# Single-Residue Changes in a Minibinder Against an HTH HxlR-Type Protein

The target is an HTH hxlR-type domain-containing protein from Euryarchaeota archaeon.

Target sequence: MMSQPPLPLPRKIVNDVEKKIEEVISIGTEIRSILGSRNDEEQFGEKWEVNAAVESLNILSGKWTVEIMSALYITGDKRFNDLKHLLAGISSRTLSDKLKLLIANNYVERRVSPGPPVKVRYLLTDYGMNIGKLFSPIVGYIKIKNNMIEKI

Starting binder, 73 residues: HDIGTEGISRVEATVAGMDLEEQLAYLRREYRRLLNIVVAMQRNGADPELFAQWLDWYAFVESEVEDLEAALQ

Computed backbone of the complex, before any changes:
């Protein structure tokens, strides 16, 4: 159930977004074909492919991970408390643990500014930013399908 | 054995019974202590994983000081 009003956009703009999403879908098919091209080899068969896909996405499946990355992608670099306030219900301990995990996997980095006071902000790395960009068509597709965009 | 997570938890437990001005006074003292520690660790080339844990504690406290200073202006 949608808790916010749908975003009004001109029909022509929404149609352009849909066409871009269709291109991404087509490219995704090509990428899948290439990456699966050795699936007739026993060591790179279906089990290997599923395991690799699960491993690749595992970091993103944890609670709060998508939320933290989305906050940083949409709003830019943030102080610890900025993130905590944006992510209603997260404890400081959980936020610290998740940030540490995201930093260890090169999705997020700490930016330390000289002081006084020394300031610490969190932001997406280039790698994390590219993940966010790759999620944009997914989010757009879901928003359109779920009537979160109003064609006007 | 994560020093950052433990430190953050300790700060939160400590300030839970304080009014905002008491919290700010305590947090300013913790800020100063943690700043000295992270600066010293940086100068001495401390282990990066350990430094990151202390930096998380510092980052939380620094952020809390900013928020309370704004609230009490």
């Amino acid at each position: 159930m949608m808790s916010q009003p749908p975003l009004p956009l001109p029909r022509k703009i929404v149609n352009d977004v849909e066409k871009k999403i269709e291109e991404v879908i087509s490219i995704g098919t090509e990428i899948r074909s290439i990456l699966g091209s050795r699936n007739d080899e026993e060591q790179f068969g279906e089990k290997w492919e599923v395991n690799a896909a699960v491993e690749s996405l595992n970091i993103l499946s944890g609670k709060w991970t998508v939320e933290i990355m989305s906050a940083l992608y949409i709003t830019g670099d943030k102080r610890f408390n900025d993130l905590k306030h944006l992510l209603a219900g997260i404890s400081s301990r959980t936020l610290s643990d998740k940030l540490k995990l995201l930093i260890a996997n090169n999705y997020v980095e700490r930016r330390v500014s000289p002081g006084p006071p020394v300031k610490v902000r969190y932001l997406l790395t280039d790698y994390g930013m590219n993940i966010g960009k790759l999620f944009s068509p997914i989010v757009g597709y879901i928003k359109i399908k779920n009537n979160m965009i109003e064609k006007i | 054995h994560d020093i950052g997570t433990e430190g953050i938890s300790r700060v939160e437990a400590t300030v839970a019974g304080m009014d905002l001005e008491e919290q700010l006074a305590y947090l300013r003292r913790e800020y100063r202590r943690l700043l000295n520690i992270v600066v010293a660790m940086q100068r001495n080339g401390a282990d990066p994983e350990l430094f990151a844990q202390w930096l998380d504690w510092y980052a939380f406290v620094e952020s809390e000081v900013e928020d309370l200073e704004a609230a009490l202006q």

All structures and binding outcomes below are computed, and none has been measured in an experiment.

## 1. Asp67 to Gln

The starting design serves as the first template, the best design so far. Its Asp67, on helix 3, forms a salt bridge with target Arg79 and hydrogen-bonds to target Asn81. The change swaps the acid for a neutral amide of greater length.

Relative to the template, Asp67 to Gln is predicted to make an equivalent binder of the target, so the template stays as it is. Gln67 hydrogen-bonds to target Lys84 instead, and binder Glu12 gains a salt bridge with target Arg93. These new polar contacts probably offset the lost charge pairing.

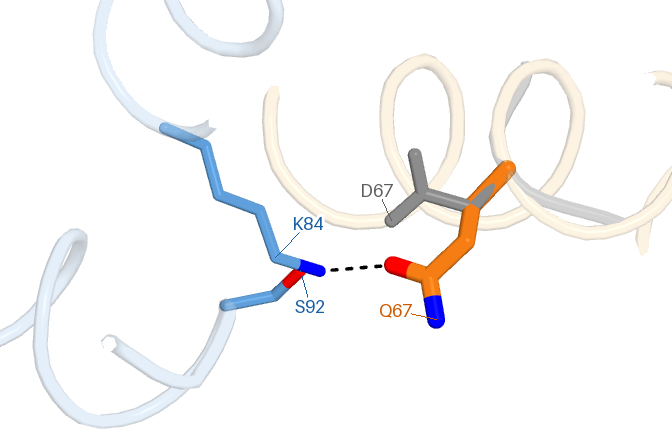
Asp67 to Gln, with the old binder laid onto the new pose: old side chain gray, new one orange, and target residues Lys84 and Ser92 blue. These views use one predicted model apiece and draw its polar contacts as dashes; the text counts only contacts that most of the models share.

## 2. Tyr58 to Ile

Tyr58 sits on helix 3, where it packs against target Val118 and Val120 and its side chain hydrogen-bonds to the backbone of Val118. Ile keeps an apolar side chain but has neither the ring nor the hydroxyl.

Predicted affinity after Tyr58 to Ile stands below that of the template, which is retained. The modelled pose is too uncertain for new contacts to be read. A likely reason is that Ile cannot replace the hydrogen bond made by the Tyr side chain.

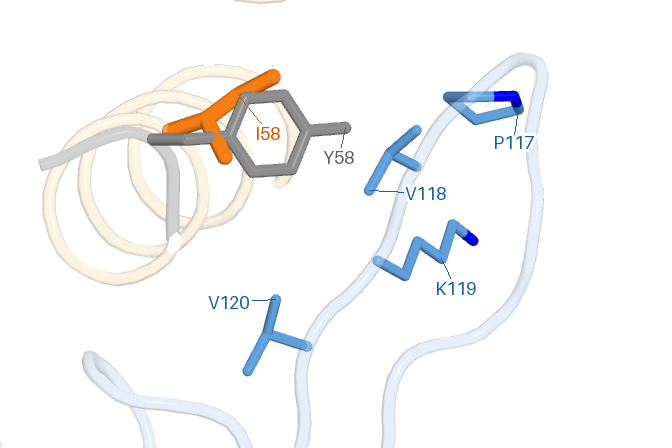
Tyr58 to Ile, shown with target residues Pro117, Val118, Lys119 and Val120.

## 3. Leu55 to Arg

Leu55, also on helix 3, packs against target Val120, an apolar contact between two aliphatic side chains. The change puts a long, positively charged side chain there.

If the binder is given Arg55, it will likely bind the target much worse, and the template does not change. No reliable placement emerges for the variant, so its contacts stay unknown. A positive charge probably suits this spot poorly, with apolar Val120 and basic Arg110 both nearby.

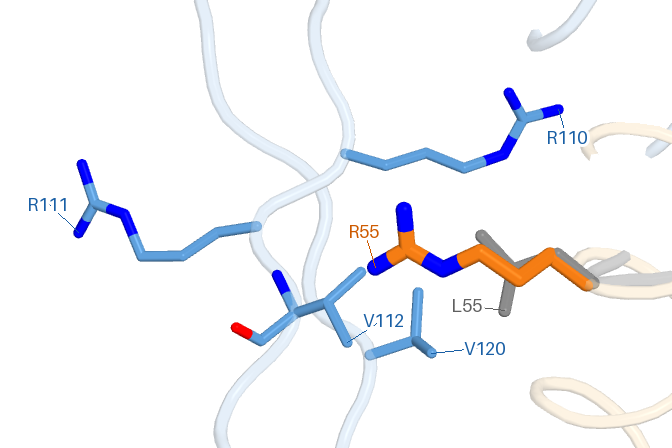
Leu55 to Arg, with the variant laid onto the earlier design's pose, near target residues Arg110, Arg111, Val112 and Val120.

## 4. Ser63 to Leu

Ser63 lies further along helix 3 and packs on target Asn81. Its side chain hydrogen-bonds to the backbone of Asn81, while its own backbone hydrogen-bonds to target Arg79. Leu is larger and wholly apolar.

Relative to the template, Ser63 to Leu is predicted to make a poorer binder of the target, and it is not carried forward. The variant's pose is not modelled with confidence. Leu has no polar group with which to replace the Ser side chain's hydrogen bond, which may account for the loss.

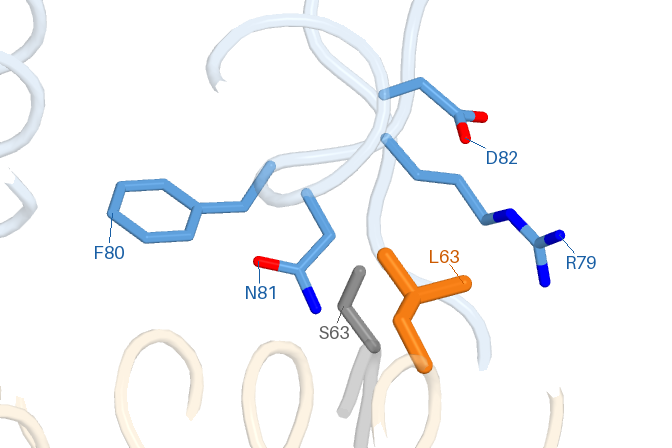
Ser63 to Leu, shown with target residues Arg79, Phe80, Asn81 and Asp82.

## 5. Gln53 to Ser

Gln53, near the start of helix 3, has no steady contact with the target. Ser is shorter but still polar.

Predicted affinity after Gln53 to Ser stands level with that of the template, which remains in place. Ser53 gains a hydrogen bond to target Lys100. Elsewhere, binder Ser9 loses its hydrogen bond to target Arg93, and binder Asp67 loses its own to target Asn81. The gain and the losses may roughly cancel.

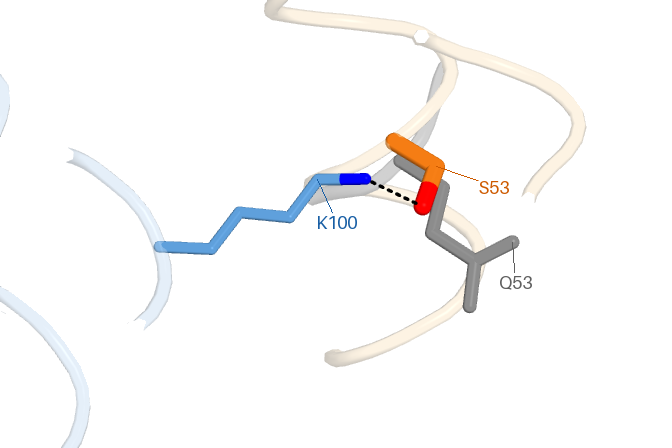
Gln53 to Ser, shown with target residue Lys100.

## 6. Ala59 to Trp

Ala59, on helix 3, packs its small side chain against target Val120. Trp introduces one of the largest side chains available.

If the binder is given Trp59, it will likely bind the target worse, so the template keeps Ala. The model gives no dependable position for the new ring, and its contacts cannot be described. Sheer bulk is the probable problem, since Ala already lies against the target.

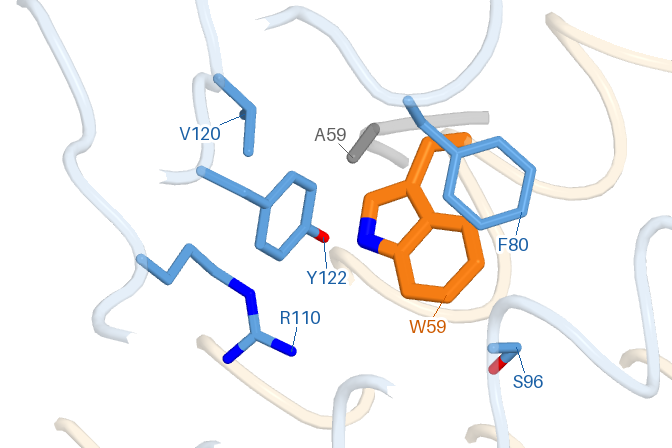
Ala59 to Trp, shown with target residues Phe80, Ser96, Arg110, Val120 and Tyr122.

## 7. Leu55 to Asp

This variant returns to Leu55 and its apolar contact with target Val120. The side chain is now short and negatively charged, the opposite charge to the Arg tried earlier.

Relative to the template, Leu55 to Asp is predicted to make a far poorer binder of the target, and the template holds. Again the pose is not reliable enough to show contacts. As Arg and Asp both fare badly, the likely fault is the loss of an apolar side chain rather than the sign of the charge.

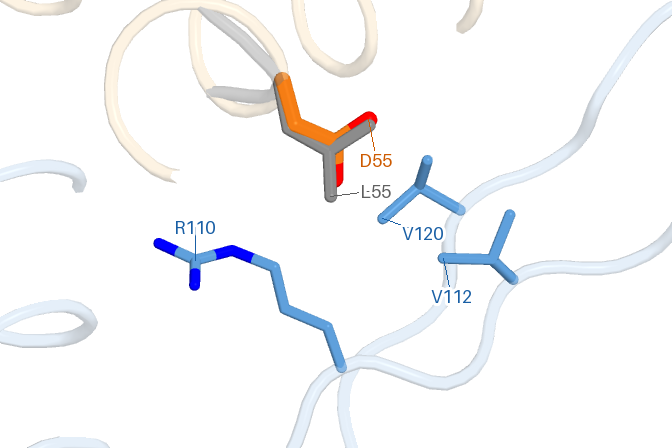
Leu55 to Asp, with the variant laid onto the earlier design's pose, near target residues Arg110, Val112 and Val120.

## 8. Thr5 to Tyr

Thr5, on helix 1, packs on target Arg93 and hydrogen-bonds to target Asp97. Tyr adds a large aromatic ring while keeping a hydroxyl.

Predicted affinity after Thr5 to Tyr stands level with that of the template, which is kept. Tyr5 packs on both Arg93 and Asp97, but the hydrogen bond to Asp97 is gone. Wider packing probably compensates for the lost polar contact.

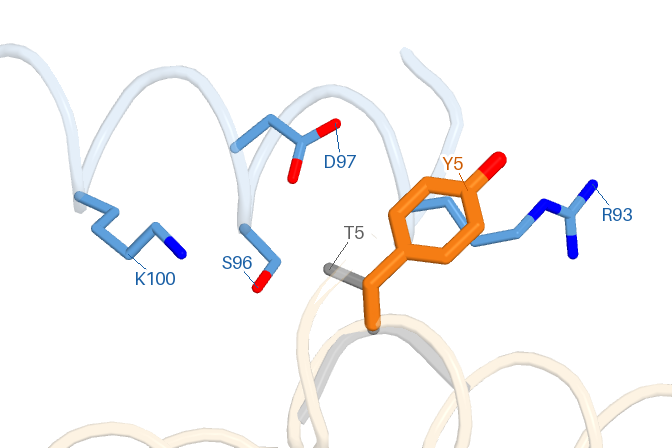
Thr5 to Tyr, shown with target residues Arg93, Ser96, Asp97 and Lys100.

## 9. Trp57 to Leu

Trp57 is on helix 3 but makes no steady contact with the target. Leu is also apolar, though much smaller and not aromatic.

If the binder is given Leu57, it will likely bind the target better, and this variant becomes the new template. Leu57 has no steady target contact either. The contacts therefore do not explain the gain, and any benefit is presumably indirect.

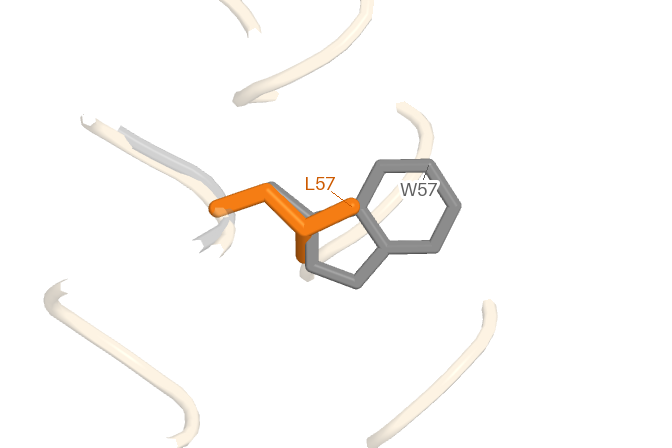
Trp57 to Leu, where no target residue is close enough to be drawn.

## 10. Asp67 to His

In the template, which now carries Leu57, Asp67 forms a salt bridge with target Arg79 and hydrogen-bonds to target Asn81 and His85. The change replaces the acid with an imidazole ring.

Relative to the template, Asp67 to His is predicted to make a poorer binder of the target, and it is set aside. His67 packs on target His85 and loses the listed polar contacts. Loss of the acid alone is not a full explanation, because Gln67 was predicted to be neutral in the earlier template. His, which can carry a positive charge, may simply fit these basic surroundings less well.

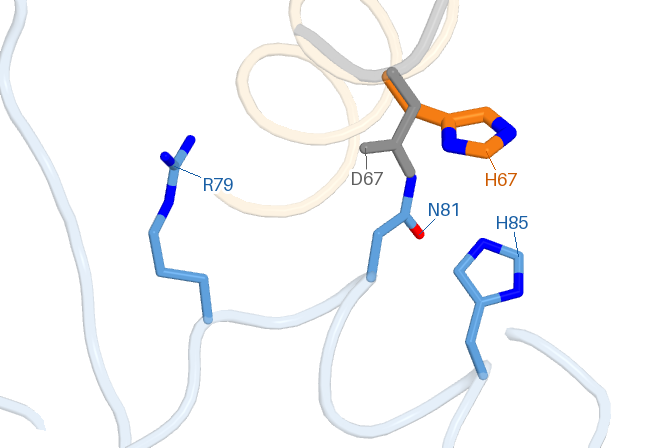
Asp67 to His, shown with target residues Arg79, Asn81 and His85.

## 11. Phe60 to Ile

Phe60, on helix 3, packs on target Phe80 and Ser92. Ile is smaller and branched but remains apolar.

Predicted affinity after Phe60 to Ile stands far above that of the template, so Ile60 joins Leu57 in the new one. Ile60 still packs on Phe80 and now touches target Ser96. Elsewhere, binder Val38 gains packing on target Val118, Gln42 gains packing on target Pro114, and Glu12 moves its salt bridge from target Lys84 to Arg93. A less bulky apolar side chain may let the two surfaces settle together better.

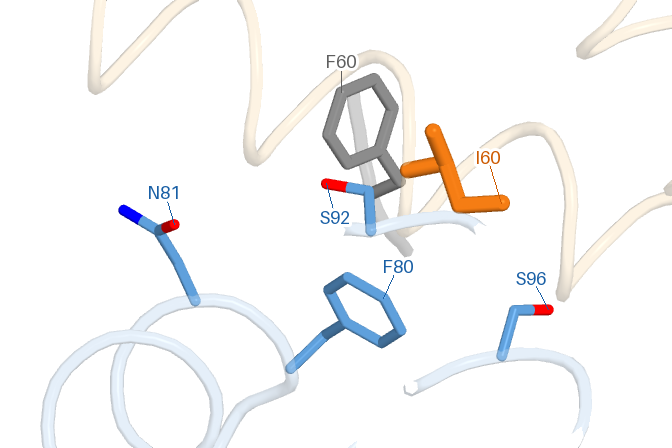
Phe60 to Ile, shown with target residues Phe80, Asn81, Ser92 and Ser96.

## 12. Leu35 to Asp

Leu35, on helix 2, packs on target Pro116, Pro117 and Val118. Asp replaces this apolar side chain with a charged one.

If the binder is given Asp35, it will likely bind the target no differently, and the template is unchanged. Asp35 still packs on Pro117, and its side chain hydrogen-bonds to the backbone of Val118. That new bond probably makes up for the lost apolar packing.

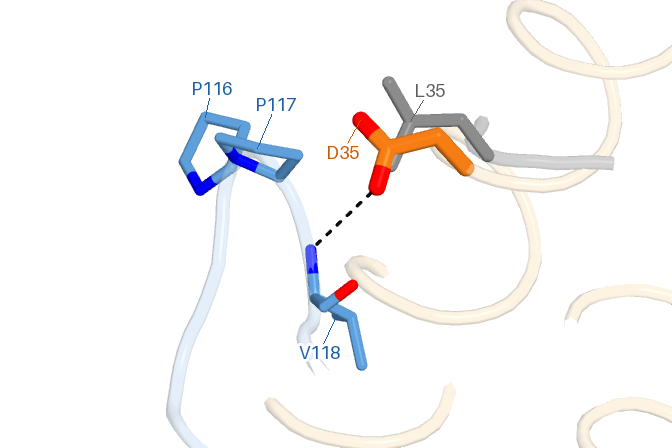
Leu35 to Asp, shown with target residues Pro116, Pro117 and Val118.

## 13. Tyr31 to Gln

Tyr31, on helix 2, makes only slight contact with target Pro117. Gln removes the aromatic ring and leaves a polar amide.

Relative to the template, Tyr31 to Gln is predicted to make a far poorer binder of the target, and Tyr31 stays. Gln31 has no steady contact, and binder Tyr58 loses its hydrogen bond to the backbone of target Val118. Losing the ring probably matters, but so light a contact hardly explains so large a drop.

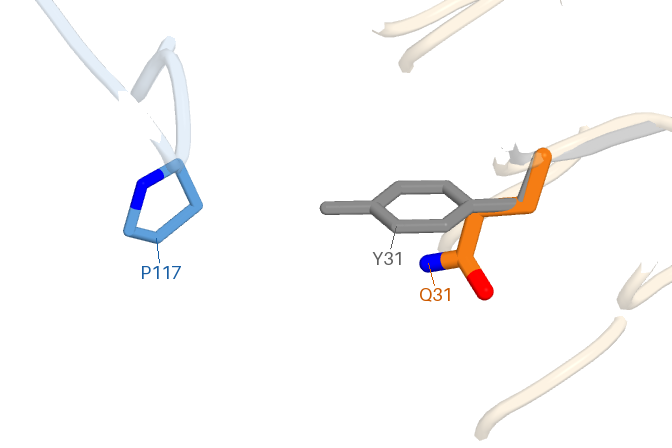
Tyr31 to Gln, shown with target residue Pro117.

## 14. Ile8 to Asn

Ile8, on helix 1, packs on target Arg93. Asn is polar and slightly smaller.

Predicted affinity after Ile8 to Asn stands level with that of the template, which is not replaced. Asn8 makes only marginal contact with Arg93. The weakened packing appears to cost little, perhaps because an apolar side chain gains little beside a charged one.

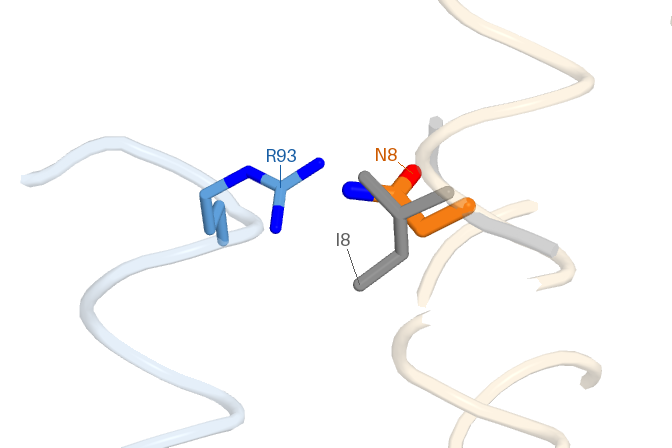
Ile8 to Asn, shown with target residue Arg93.

## 15. Glu64 to Asn

Glu64, on helix 3, forms a salt bridge with target Lys84 and hydrogen-bonds to target Ser92. Asn is shorter and uncharged.

If the binder is given Asn64, it will likely bind the target much worse, so the template retains Glu. Asn64 hydrogen-bonds to target Asn81 instead. Binder Glu12 also loses its salt bridge with target Arg93, and Asp56 its packing on target Lys100. The neutral side chain cannot pair with Lys84, a probable part of the loss.

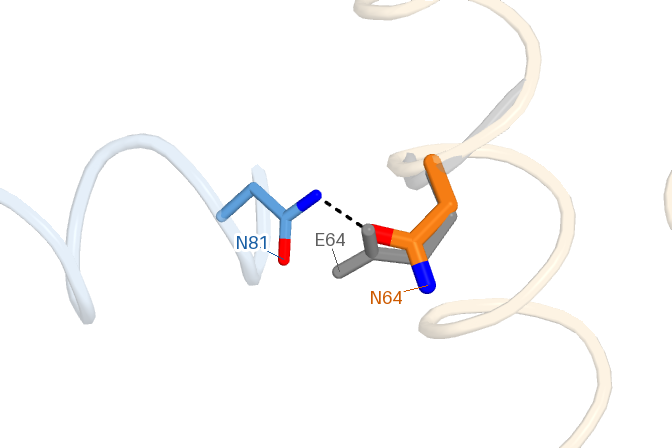
Glu64 to Asn, with the old binder laid onto the new pose, near target residue Asn81.

## 16. Tyr31 to Leu

Here Tyr31, with its slight contact to target Pro117, is replaced by Leu, which is apolar like the ring but not aromatic.

Relative to the template, Tyr31 to Leu is predicted to make a poorer binder of the target, and it goes no further. Leu31 has no steady target contact, and binder Gln42 no longer packs on target Pro114. The predicted drop is smaller than with Gln31, which suggests that apolar character helps but does not fully replace the aromatic ring.

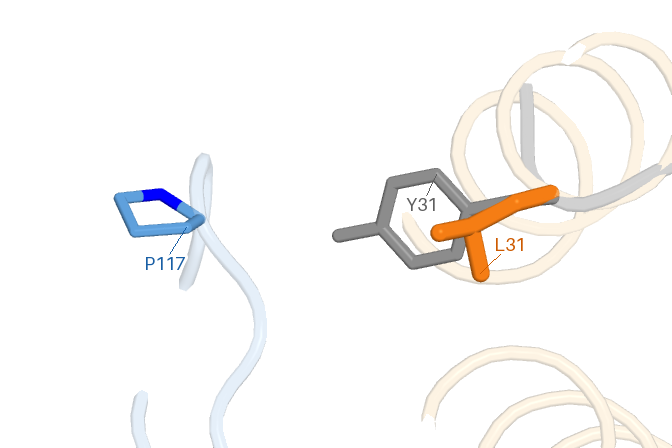
Tyr31 to Leu, shown with target residue Pro117.

## 17. Ser9 to Trp

Ser9, on helix 1, hydrogen-bonds to target Arg93. Trp trades this small polar side chain for a large aromatic one.

Predicted affinity after Ser9 to Trp stands level with that of the template, which carries on unaltered. Trp9 packs on Arg93 in place of the hydrogen bond. Aromatic rings can pack well against Arg side chains, so one contact probably substitutes for the other.

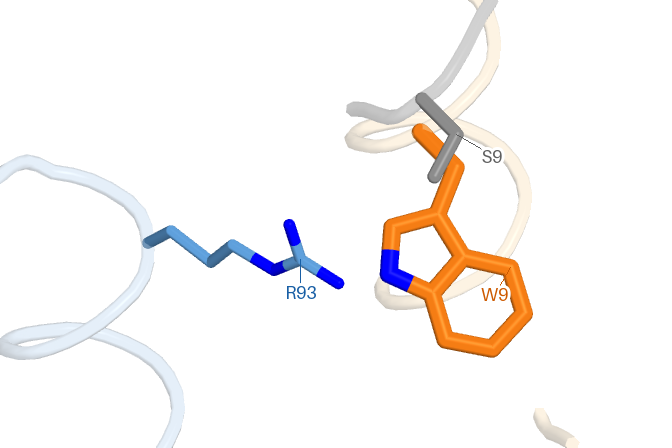
Ser9 to Trp, shown with target residue Arg93.

## 18. Asp56 to Ala

Asp56, on helix 3, packs on target Lys100 and forms a salt bridge with target Arg110. Ala removes the charge and most of the side chain.

If the binder is given Ala56, it will likely bind the target worse, and the template keeps Asp. Ala56 only grazes target Ser96 and Arg110, although binder Leu55 now packs on Arg110. The lost charge pairing with Arg110 is the likely reason.

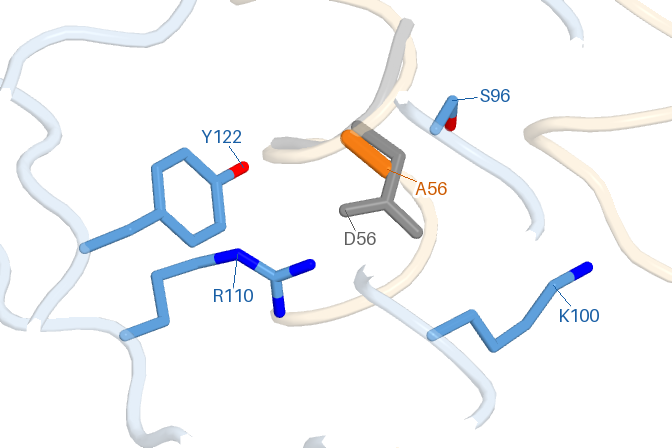
Asp56 to Ala, shown with target residues Ser96, Lys100, Arg110 and Tyr122.

## 19. Glu62 to Met

Glu62, on helix 3, lies at the margin of the interface, with a faint contact to target Arg79. Met is similar in length but uncharged.

Relative to the template, Glu62 to Met is predicted to make a poorer binder of the target, and Glu62 remains. Met62 makes an equally faint contact with target Val118. Losing a negative charge near Arg79 may contribute, though such slight contacts leave the result largely unexplained.

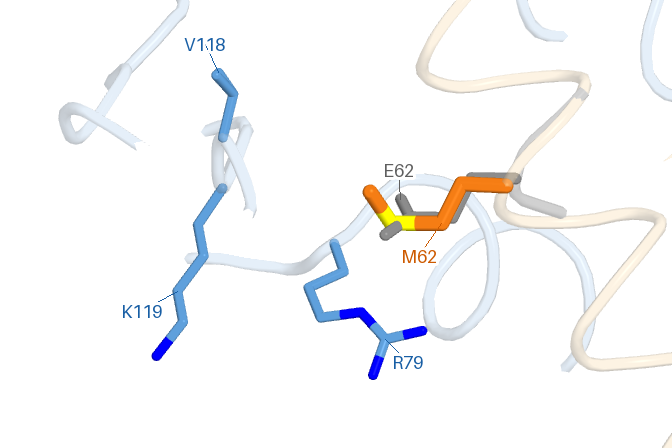
Glu62 to Met, shown with target residues Arg79, Val118 and Lys119.

## The final design

The best design overall is the template carrying Leu57 and Ile60. It is predicted to bind far better than the starting design.

Final binder sequence: HDIGTEGISRVEATVAGMDLEEQLAYLRREYRRLLNIVVAMQRNGADPELFAQWLDLYAIVESEVEDLEAALQ

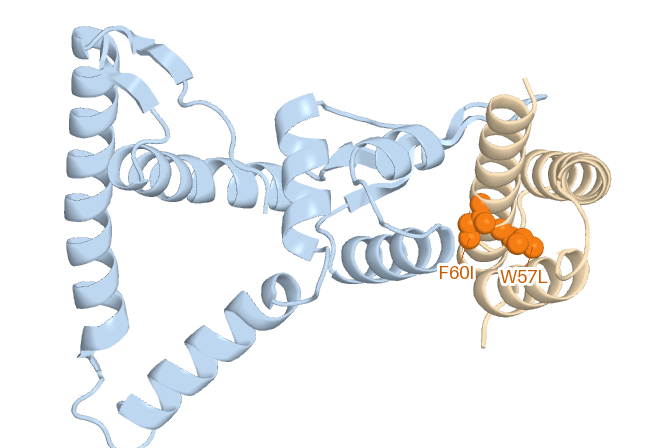
The whole final complex, with the target pale blue, the binder pale orange, and the side chains that differ from the start as orange spheres.

## What this target wants from a binder

The predictions favor a third helix that combines apolar and acidic side chains. Position 55 calls for an apolar residue such as Leu, since both charges tried there are predicted to be very costly. At position 60, Ile is strongly preferred to Phe against target Phe80. Position 59 favors small Ala over bulky Trp, and position 58 favors Tyr, which combines packing with a hydrogen bond to the backbone of target Val118.

The target's basic residues reward acids in certain places. Asp56 faces Arg110 and Glu64 faces Lys84, and neutral replacements at both are predicted to weaken binding. Glu62 is also preferred to Met, for less obvious reasons. Position 67 is more forgiving: Gln is tolerated, at least in the starting design, but His is not favored. Ser63 is better kept small and polar than changed to Leu.

On helix 2, Tyr31 is favored over both Gln and Leu despite its light contact, whereas position 35 accepts either Leu or Asp beside the target's proline-rich loop. Helix 1 is permissive around target Arg93, where single changes at positions 5, 8 and 9 are predicted to be neutral. Position 53 tolerates Ser.

Leu57 is a reminder that a residue without target contact can still matter to the prediction. What to avoid is clearest on helix 3: charge at position 55, excess bulk at position 59, and loss of the acids at positions 56 and 64.